# Nanobody variants against a Balneolaceae DUF1499 protein

The starting design is a 124-residue nanobody (VHH) modelled against a DUF1499 domain-containing protein from Balneolaceae. It sits across hydrophobic loops and a neighbouring arginine-rich helix of the target, with CDR3 making most of the contact.

Target sequence: MTSSKVKHPLPPCPKTPNCIRTSETFEAGLEKVYESFTHVFDEEAHEWEVIDPKRIELHAVYRIPVFGWKDDVDVIMEESGGSTTVYIRSASREGAYDLGVNKRRANRILKKVTEAISE

Starting design: EVQLVESGGGVVQPGGSLRLSCAASGFTFNDYIMYWYRQAAGIERELIASIDSDGSTIYVDSVKGRFTISRDNSENTMYLQMNSLRAEDTGLYYCAALLEELIDLEGAFDKYYWGQGTLVTVSS

This is the structural model for those sequences.
């Protein structure tokens, strides 16, 4: 169970299983966390871009190649006291069923960032 | 060390039925999404059905209602029940497997394990 005193800035998920919205705080500065996310997106995403550099908002599109489906990953980062909190949302563009991909993807991205920060 | 071995192919008349099996070994079956593909002569392989580790299924429109994919995780085996067969169903049927965590990555097709195929001929 995560505890948050701050309103999650990304939109809530619908009730369908094809969306996950979560957050994690990393014991690292904004620049290091940002660089780690961009490396993960460079490796995994079909495309990605910076939406708002002031807010450090990123948007990535992932594909499921076998079906040609596209999923959206949105990330917002906020630094406080030497730590960085990441808000992440991963959601399918179509359908109600996602093969569990959005939850697994969000967890995979956060794990890779954790590993990169520890280097 | 990974093997996928298809069986159950044969010659059948239009409207007939066949049941294909895919026996898997050399990997943790429960971690993999499983697929059936088919290939008609002169055409690239095409996906026809998938079944994930939880048993959820997806079918292409041309086989919906006629084909049923299933898996038995205790026997490391996937099946395809094919009913109401048509001449256009003729082809080489391949079992394929992908580690489920890789499904949304660009190189996913390069990470498939493939069987050798079993031939289905639908002929009068």
């Amino acid at each position: 169970m995560t505890s948050s005193k701050v309103k999650h800035p990304l939109p809530p998920c619908p009730k369908t299983p094809n969306c996950i919205r979560t957050s994690e705080t990393f014991e690292a500065g904004l620049e290091k966390v940002y660089e780690s996310f961009t490396h993960v997106f460079d490796e995994e995403a079909h495309e990605w871009e910076v939406i708002d550099p002031k807010r450090i908002e990123l948007h990535a599109v992932y594909r499921i190649p076998v079906f040609g489906w596209k999923d959206d990953v949105d990330v917002i980062m906020e630094e406080s006291g030497g730590s960085t909190t990441v808000y992440i949302r991963s959601a399918s563009r179509e359908g109600a069923y996602d093969l569990g991909v959005n939850k697994r993807r969000a967890n995979r991205i956060l794990k890779k960032v954790t590993e990169a920060i520890s280097e | 060390e990974v093997q996928l071995v298809e069986s159950g192919g044969g010659v059948v008349q239009p409207g007939g039925s066949l049941r294909l099996s895919c026996a898997a070994s050399g990997f943790t079956f429960n971690d993999y999404i499983m697929y059936w593909y088919r290939q008609a002569a002169g055409i690239e392989r095409e996906l026809i059905a998938s079944i994930d580790s939880d048993g959820s299924t997806i079918y292409v429109d041309s086989v919906k209602g006629r084909f049923t994919i299933s898996r038995d995780n205790s026997e490391n085996t996937m099946y395809l029940q094919m009913n109401s067969l048509r001449a256009e169903d003729t082809g080489l049927y391949y079992c394929a497997a992908l580690l489920e965590e890789l499904i949304d990555l660009e190189g996913a097709f390069d990470k498939y394990y493939w069987g050798q195929g079993t031939l289905v001929t639908v002929s009068s």

Residues are numbered sequentially along each chain, not by an antibody scheme. All structures and binding outcomes here come from computation, and none has been measured.

In the binder's CDR3, E100 forms a salt bridge with target R104, D104 with target R105 and R108, and E106 with target R63. Binder I103 and F109 cover a nonpolar patch made of target I64, P65, V66 and V101. Outside CDR3, binder I33, L47, S56 and I58 meet the surface around target F67, W69, Y97 and L99.

Each candidate is built from, and compared with, the parent, meaning the best design so far.

## 1. D104Q+A108L

Two changes are made to CDR3: D104Q+A108L. In the parent, D104 lies against target V101 and pairs with target R105 and R108, while A108 only grazes target P65. The predicted outcome for binding is a large decline, and the parent stays.

The candidate has no reliable placement on the target. Losing the negative charge beside the arginines is a plausible cause, but the bulkier leucine could also contribute.

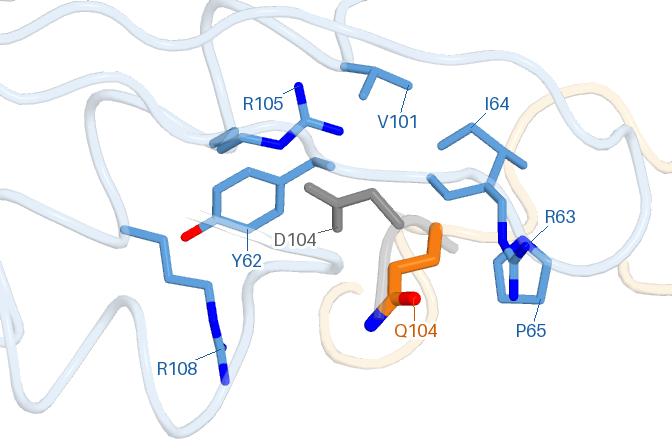
D104Q, with the old side chain in gray, the new one in orange and target residues, including V101, R105 and R108, in blue. Here and below, any dashes link polar atoms that lie close in one sampled model; the text counts only contacts that most of the models share.

## 2. D52N

Binder D52, in CDR2, makes only glancing contact with target Y97 and L99. D52N is predicted to favor binding, and this candidate becomes the parent.

N52 now rests against target L99. Binder I103 gains contact with target V66, while binder I58 loses target Y97. A neutral amide is probably easier to bury beside a leucine than a charged carboxylate.

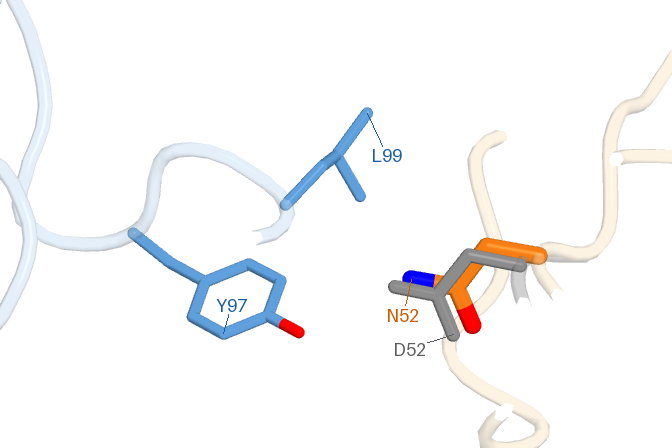
D52N beside target Y97 and L99.

## 3. I58A+F109E

Binder I58, in CDR2, contacts target F67, W69 and L99, and binder F109, in CDR3, covers target P65 and V66. Introducing I58A+F109E is expected to lower binding sharply, so neither change is kept.

No trustworthy complex emerges. Alanine removes nonpolar bulk from one hydrophobic contact and glutamate puts charge into another, so either could be responsible.

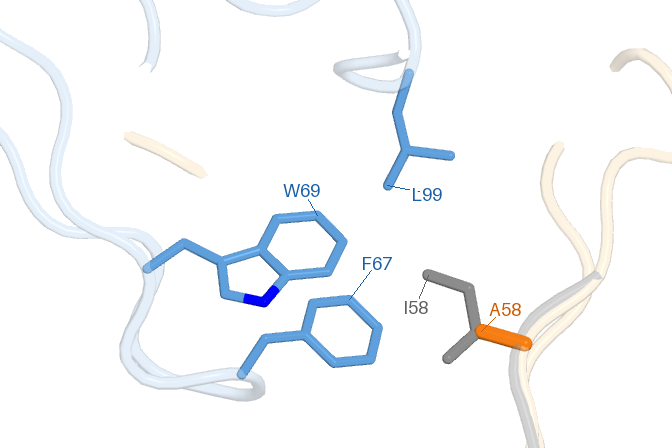
I58A laid onto the parent's pose, near target F67, W69 and L99.

## 4. E101D

One change is made to CDR3: E101D, which shortens a residue joined to target R108 by a backbone hydrogen bond. The computed outcome for binding is essentially no change, and the parent stays.

D101 keeps that bond, although binder I103 loses touch with target V66. A contact made through the backbone probably depends little on side-chain length.

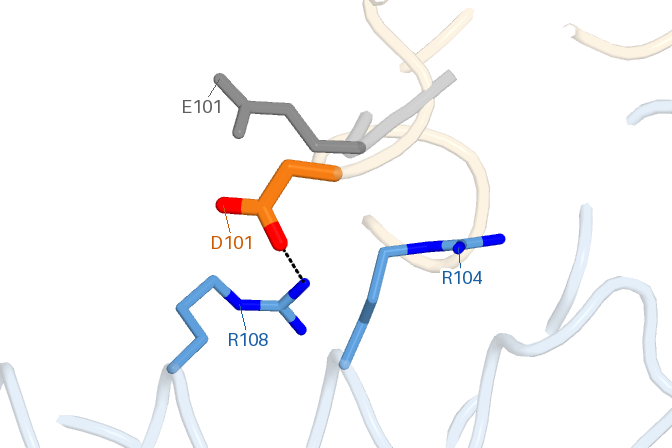
E101D near target R104 and R108.

## 5. E106D

Binder E106, in CDR3, forms a salt bridge with target R63 and both touches and hydrogen-bonds to target H46. E106D has a roughly neutral influence on predicted binding and is not carried forward.

The shorter acid gives up the packing against H46 but keeps the hydrogen bond and salt bridge, which may be why it serves about as well.

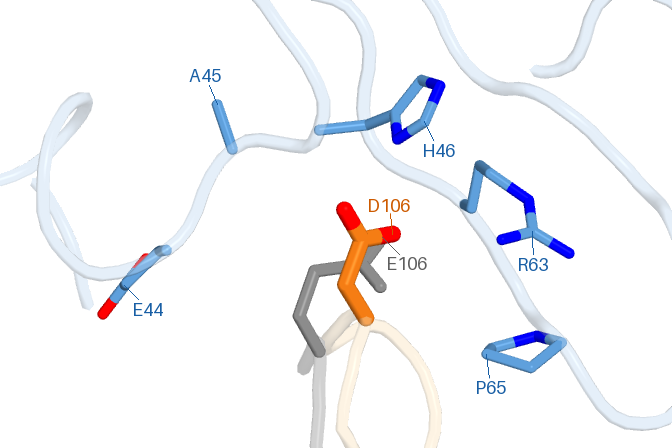
E106D among target residues including E44, H46 and R63.

## 6. D54E+E101D

Binder D54, in CDR2, just brushes target Y97, and binder E101 has its backbone hydrogen bond to target R108. Introducing D54E+E101D is predicted to raise binding, and both changes pass into the new parent.

E54 has no lasting contact with the target, and D101 keeps the backbone bond. Since E101D alone is neutral on the same parent, the gain seems to need D54E, alone or in combination. The contacts do not explain it.

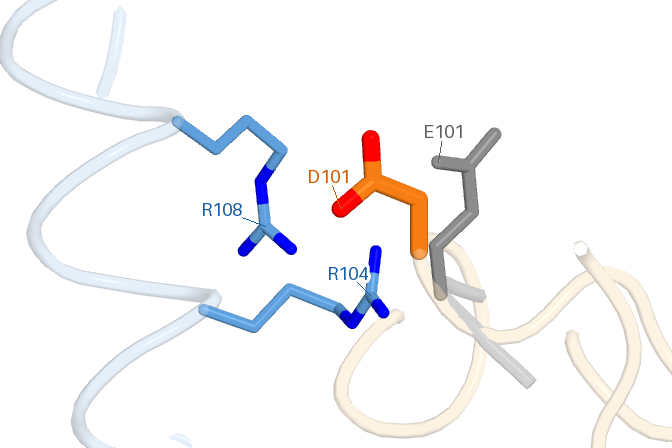
The E101D change of this pair, with target R104 and R108.

## 7. D104E

The change D104E lengthens the binder acid that sits against target V101 and bridges to target R105 and R108. The modelled outcome for binding is a large decline, and D104 stays.

E104 still pairs with these arginines and touches target I64 and V101, but its neighbours lose ground. Binder D101 loses its backbone bond to target R108, binder I103 leaves target V66, and binder L105 leaves target E44. The extra methylene likely displaces CDR3, suggesting that charge alone is not enough here.

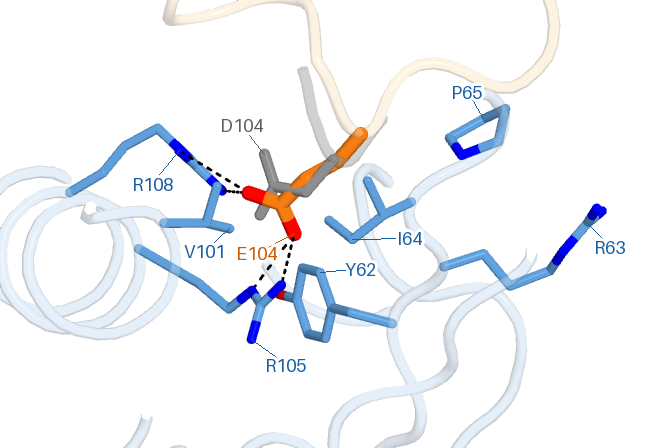
D104E with target residues including I64, V101, R105 and R108.

## 8. T57V

Binder T57, in CDR2, lies at the edge of contact with target L99. T57V has little influence on computed binding, and the parent is retained.

V57 is just as peripheral, though binder S56 now touches target L99. The threonine hydroxyl appears to do little for the interface.

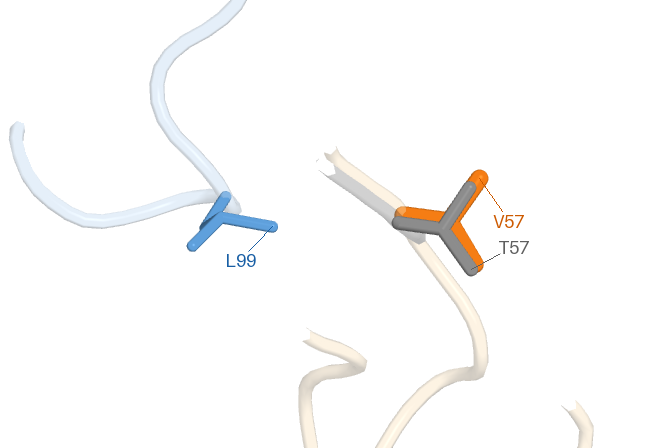
T57V near target L99.

## 9. I103Y

Binder I103, in CDR3, nestles among target I64, V66 and V101. Introducing I103Y is expected to raise binding, and the candidate becomes the parent.

Y103 keeps those contacts and extends to target F67 and L99. Binder E100 gains a backbone hydrogen bond to target R104 and binder A108 settles on target P65, while binder E106 loses its hydrogen bond to target H46. The aromatic ring probably fills the space between the target's hydrophobic loops more completely.

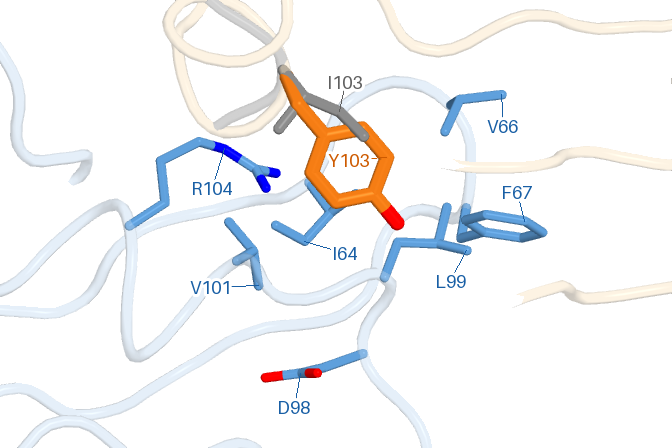
I103Y among target residues including I64, V66, F67, L99 and V101.

## 10. D101E

The change D101E restores the longer acid in CDR3. In the current parent, D101 lies against target R108, making a salt bridge as well as the backbone hydrogen bond. The predicted outcome for binding is no appreciable change, so D101 remains.

E101 keeps the bond and the bridge but leans on target R104 instead, and binder I58 regains target Y97. As in candidate 4, either acid seems to suit this position.

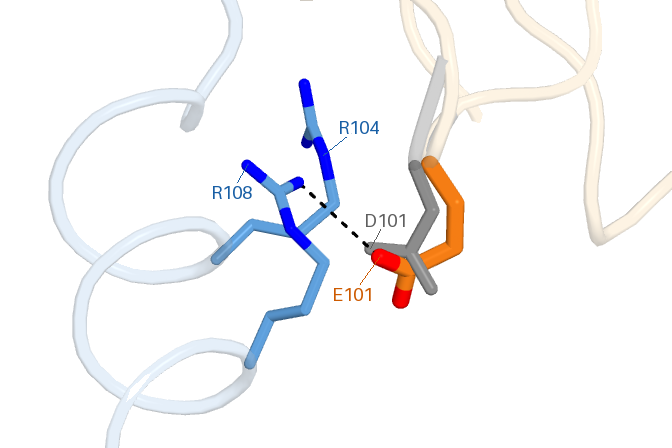
D101E beside target R104 and R108.

## 11. Y35L

Binder Y35, in CDR1, has only marginal contact with target V66. Y35L is predicted to disfavor binding and is dropped.

L35 makes no stable contact with the target. Binder D101 loses its salt bridge to target R108, while binder I58 picks up target D98. The tyrosine may help support CDR3 from within the nanobody, although the contacts do not establish this.

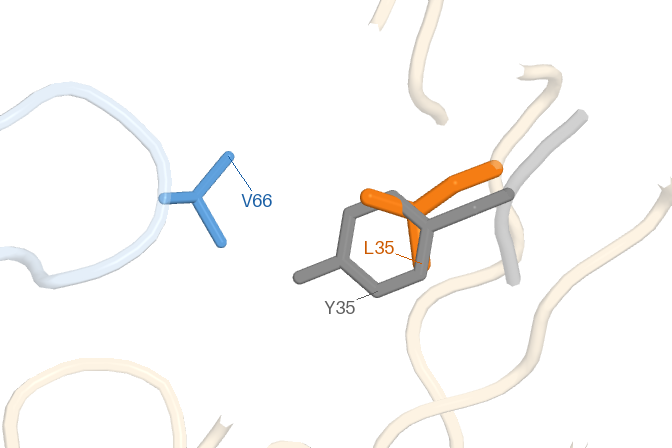
Y35L near target V66.

## 12. N52S

In the current parent, N52 touches target L99 and hydrogen-bonds to its backbone. Introducing N52S is expected to leave binding about intact, and the parent keeps N52.

S52 stays against L99 without the hydrogen bond, and binder E100 loses its backbone bond to target R104. Taken with candidate 2, this suggests that being small and uncharged matters more here than making that particular hydrogen bond.

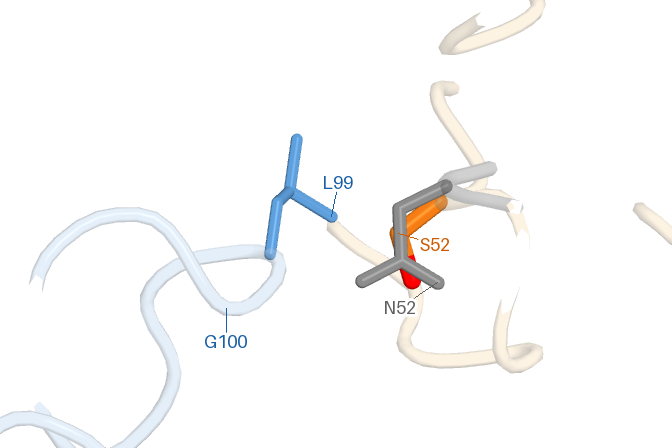
N52S beside target L99 and G100.

## 13. Y103D+L105F

Two changes are made to CDR3: Y103D+L105F. Binder Y103 contacts target I64, V66, F67, L99 and V101, and binder L105 lies against target E44. The computed outcome for binding is a steep decline, and the parent stays.

The candidate cannot be placed with confidence. Putting a short, charged side chain into a hydrophobic patch is the likelier cause, but this pair does not separate the two changes.

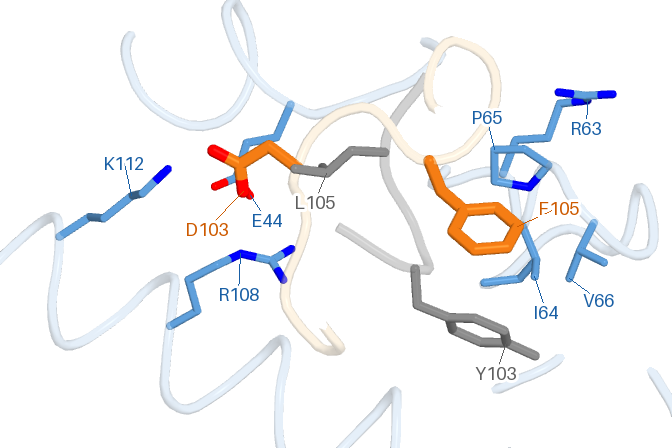
Y103D+L105F laid onto the parent's pose, with target residues including E44, I64 and V66.

## 14. D104W

Binder D104 sits against target V101 and is paired with target R105 and R108. D104W strongly disfavors binding in the prediction and is discarded.

No dependable bound arrangement is found. Tryptophan removes the charge and adds considerable bulk at a site where even glutamate seems too long.

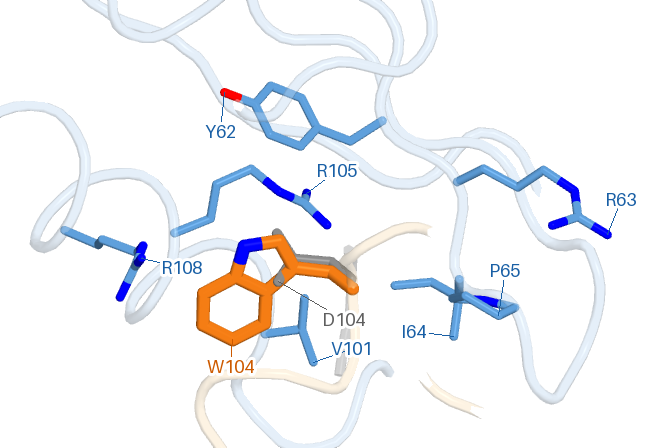
D104W with target residues including I64, V101, R105 and R108.

## 15. Y103I+L105F

Binder Y103 spans the target's hydrophobic patch out to F67 and L99, and binder L105 touches target E44. Introducing Y103I+L105F is predicted to lower binding, so the parent is unchanged.

I103 reaches only target I64, V66 and V101, while F105 stays on target E44. Binder E100 loses its backbone bond to target R104, binder A108 leaves target P65, and binder E106 regains its hydrogen bond to target H46. This reverses the contact changes of candidate 9, which points to the loss of tyrosine, though L105F is not tested alone.

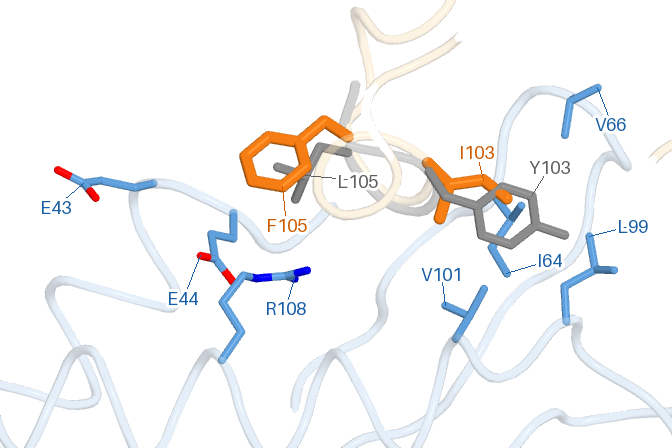
Y103I+L105F with target residues including E44, I64, V66, L99 and V101.

## 16. A108V

The change A108V enlarges a CDR3 residue that rests on target P65. The modelled outcome for binding is about no change, and A108 is kept.

V108 has no persistent target contact, and binder F109 comes away from target P65 and V66. Meanwhile, binder E106 settles against target H46 and R63 and hydrogen-bonds to H46. These losses and gains may roughly cancel.

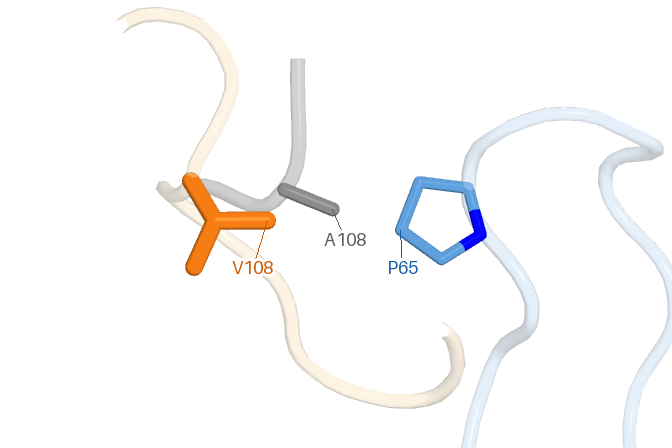
A108V near target P65.

## 17. N52Y+D104N

Binder N52 touches target L99 and bonds to its backbone, while binder D104 contacts target V101 and bridges to target R105 and R108. N52Y+D104N is predicted to disfavor binding heavily, and neither change is kept.

The prediction yields no convincing complex. Asparagine preserves the size of D104 but not its charge, and tyrosine may crowd target L99. Either or both could account for the result.

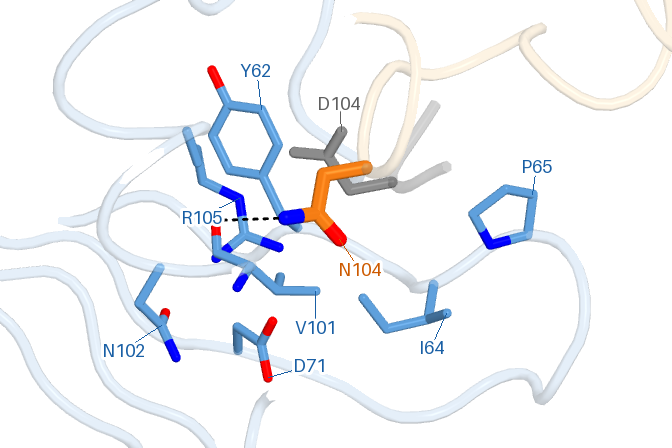
D104N with target residues including V101, N102 and R105.

## The best-ranked design

Candidate 9 ranks highest, with far better predicted binding than the starting design and a confidently modelled interface. It carries D52N+D54E+E101D+I103Y.

Final sequence: EVQLVESGGGVVQPGGSLRLSCAASGFTFNDYIMYWYRQAAGIERELIASINSEGSTIYVDSVKGRFTISRDNSENTMYLQMNSLRAEDTGLYYCAALLEDLYDLEGAFDKYYWGQGTLVTVSS

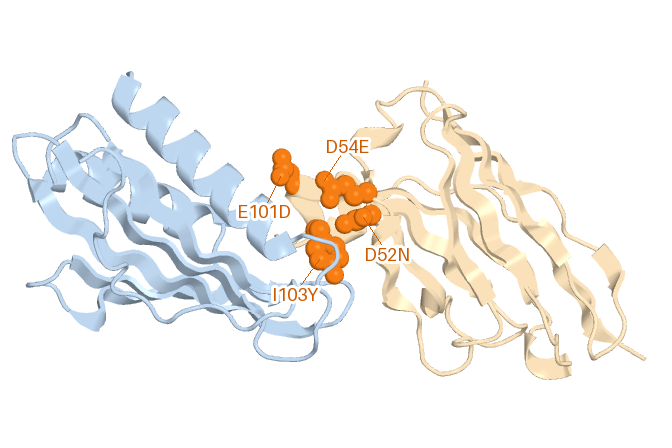
The whole final complex, with the target in pale blue, the binder in pale orange and the side chains that differ from the start as orange spheres.

## What this target wants from a binder

The predictions favor acidic side chains facing the target's arginines. Binder position 104 is the most demanding, with aspartate pairing with target R105 and R108. Every candidate that replaces it fares far worse, including the single changes to glutamate and tryptophan. Binder E100 pairs with target R104, and binder positions 101 and 106 accept either acid opposite target R108 and R63.

They also favor broad nonpolar cover of target I64, P65, V66, F67, L99 and V101. Tyrosine at binder position 103 does this better than isoleucine, with binder I33, L47, I58, A108 and F109 around it. Beside target L99, binder position 52 is best small and neutral, as asparagine or serine. Binder Y35 is worth keeping despite its slight contact, and E54 appears helpful for reasons the contacts do not show.

The predictions argue against altering the length or charge of binder D104. Less certainly, because the evidence comes from paired changes, they also argue against acids at binder positions 103 and 109, trimming I58, and a bulky ring at position 52.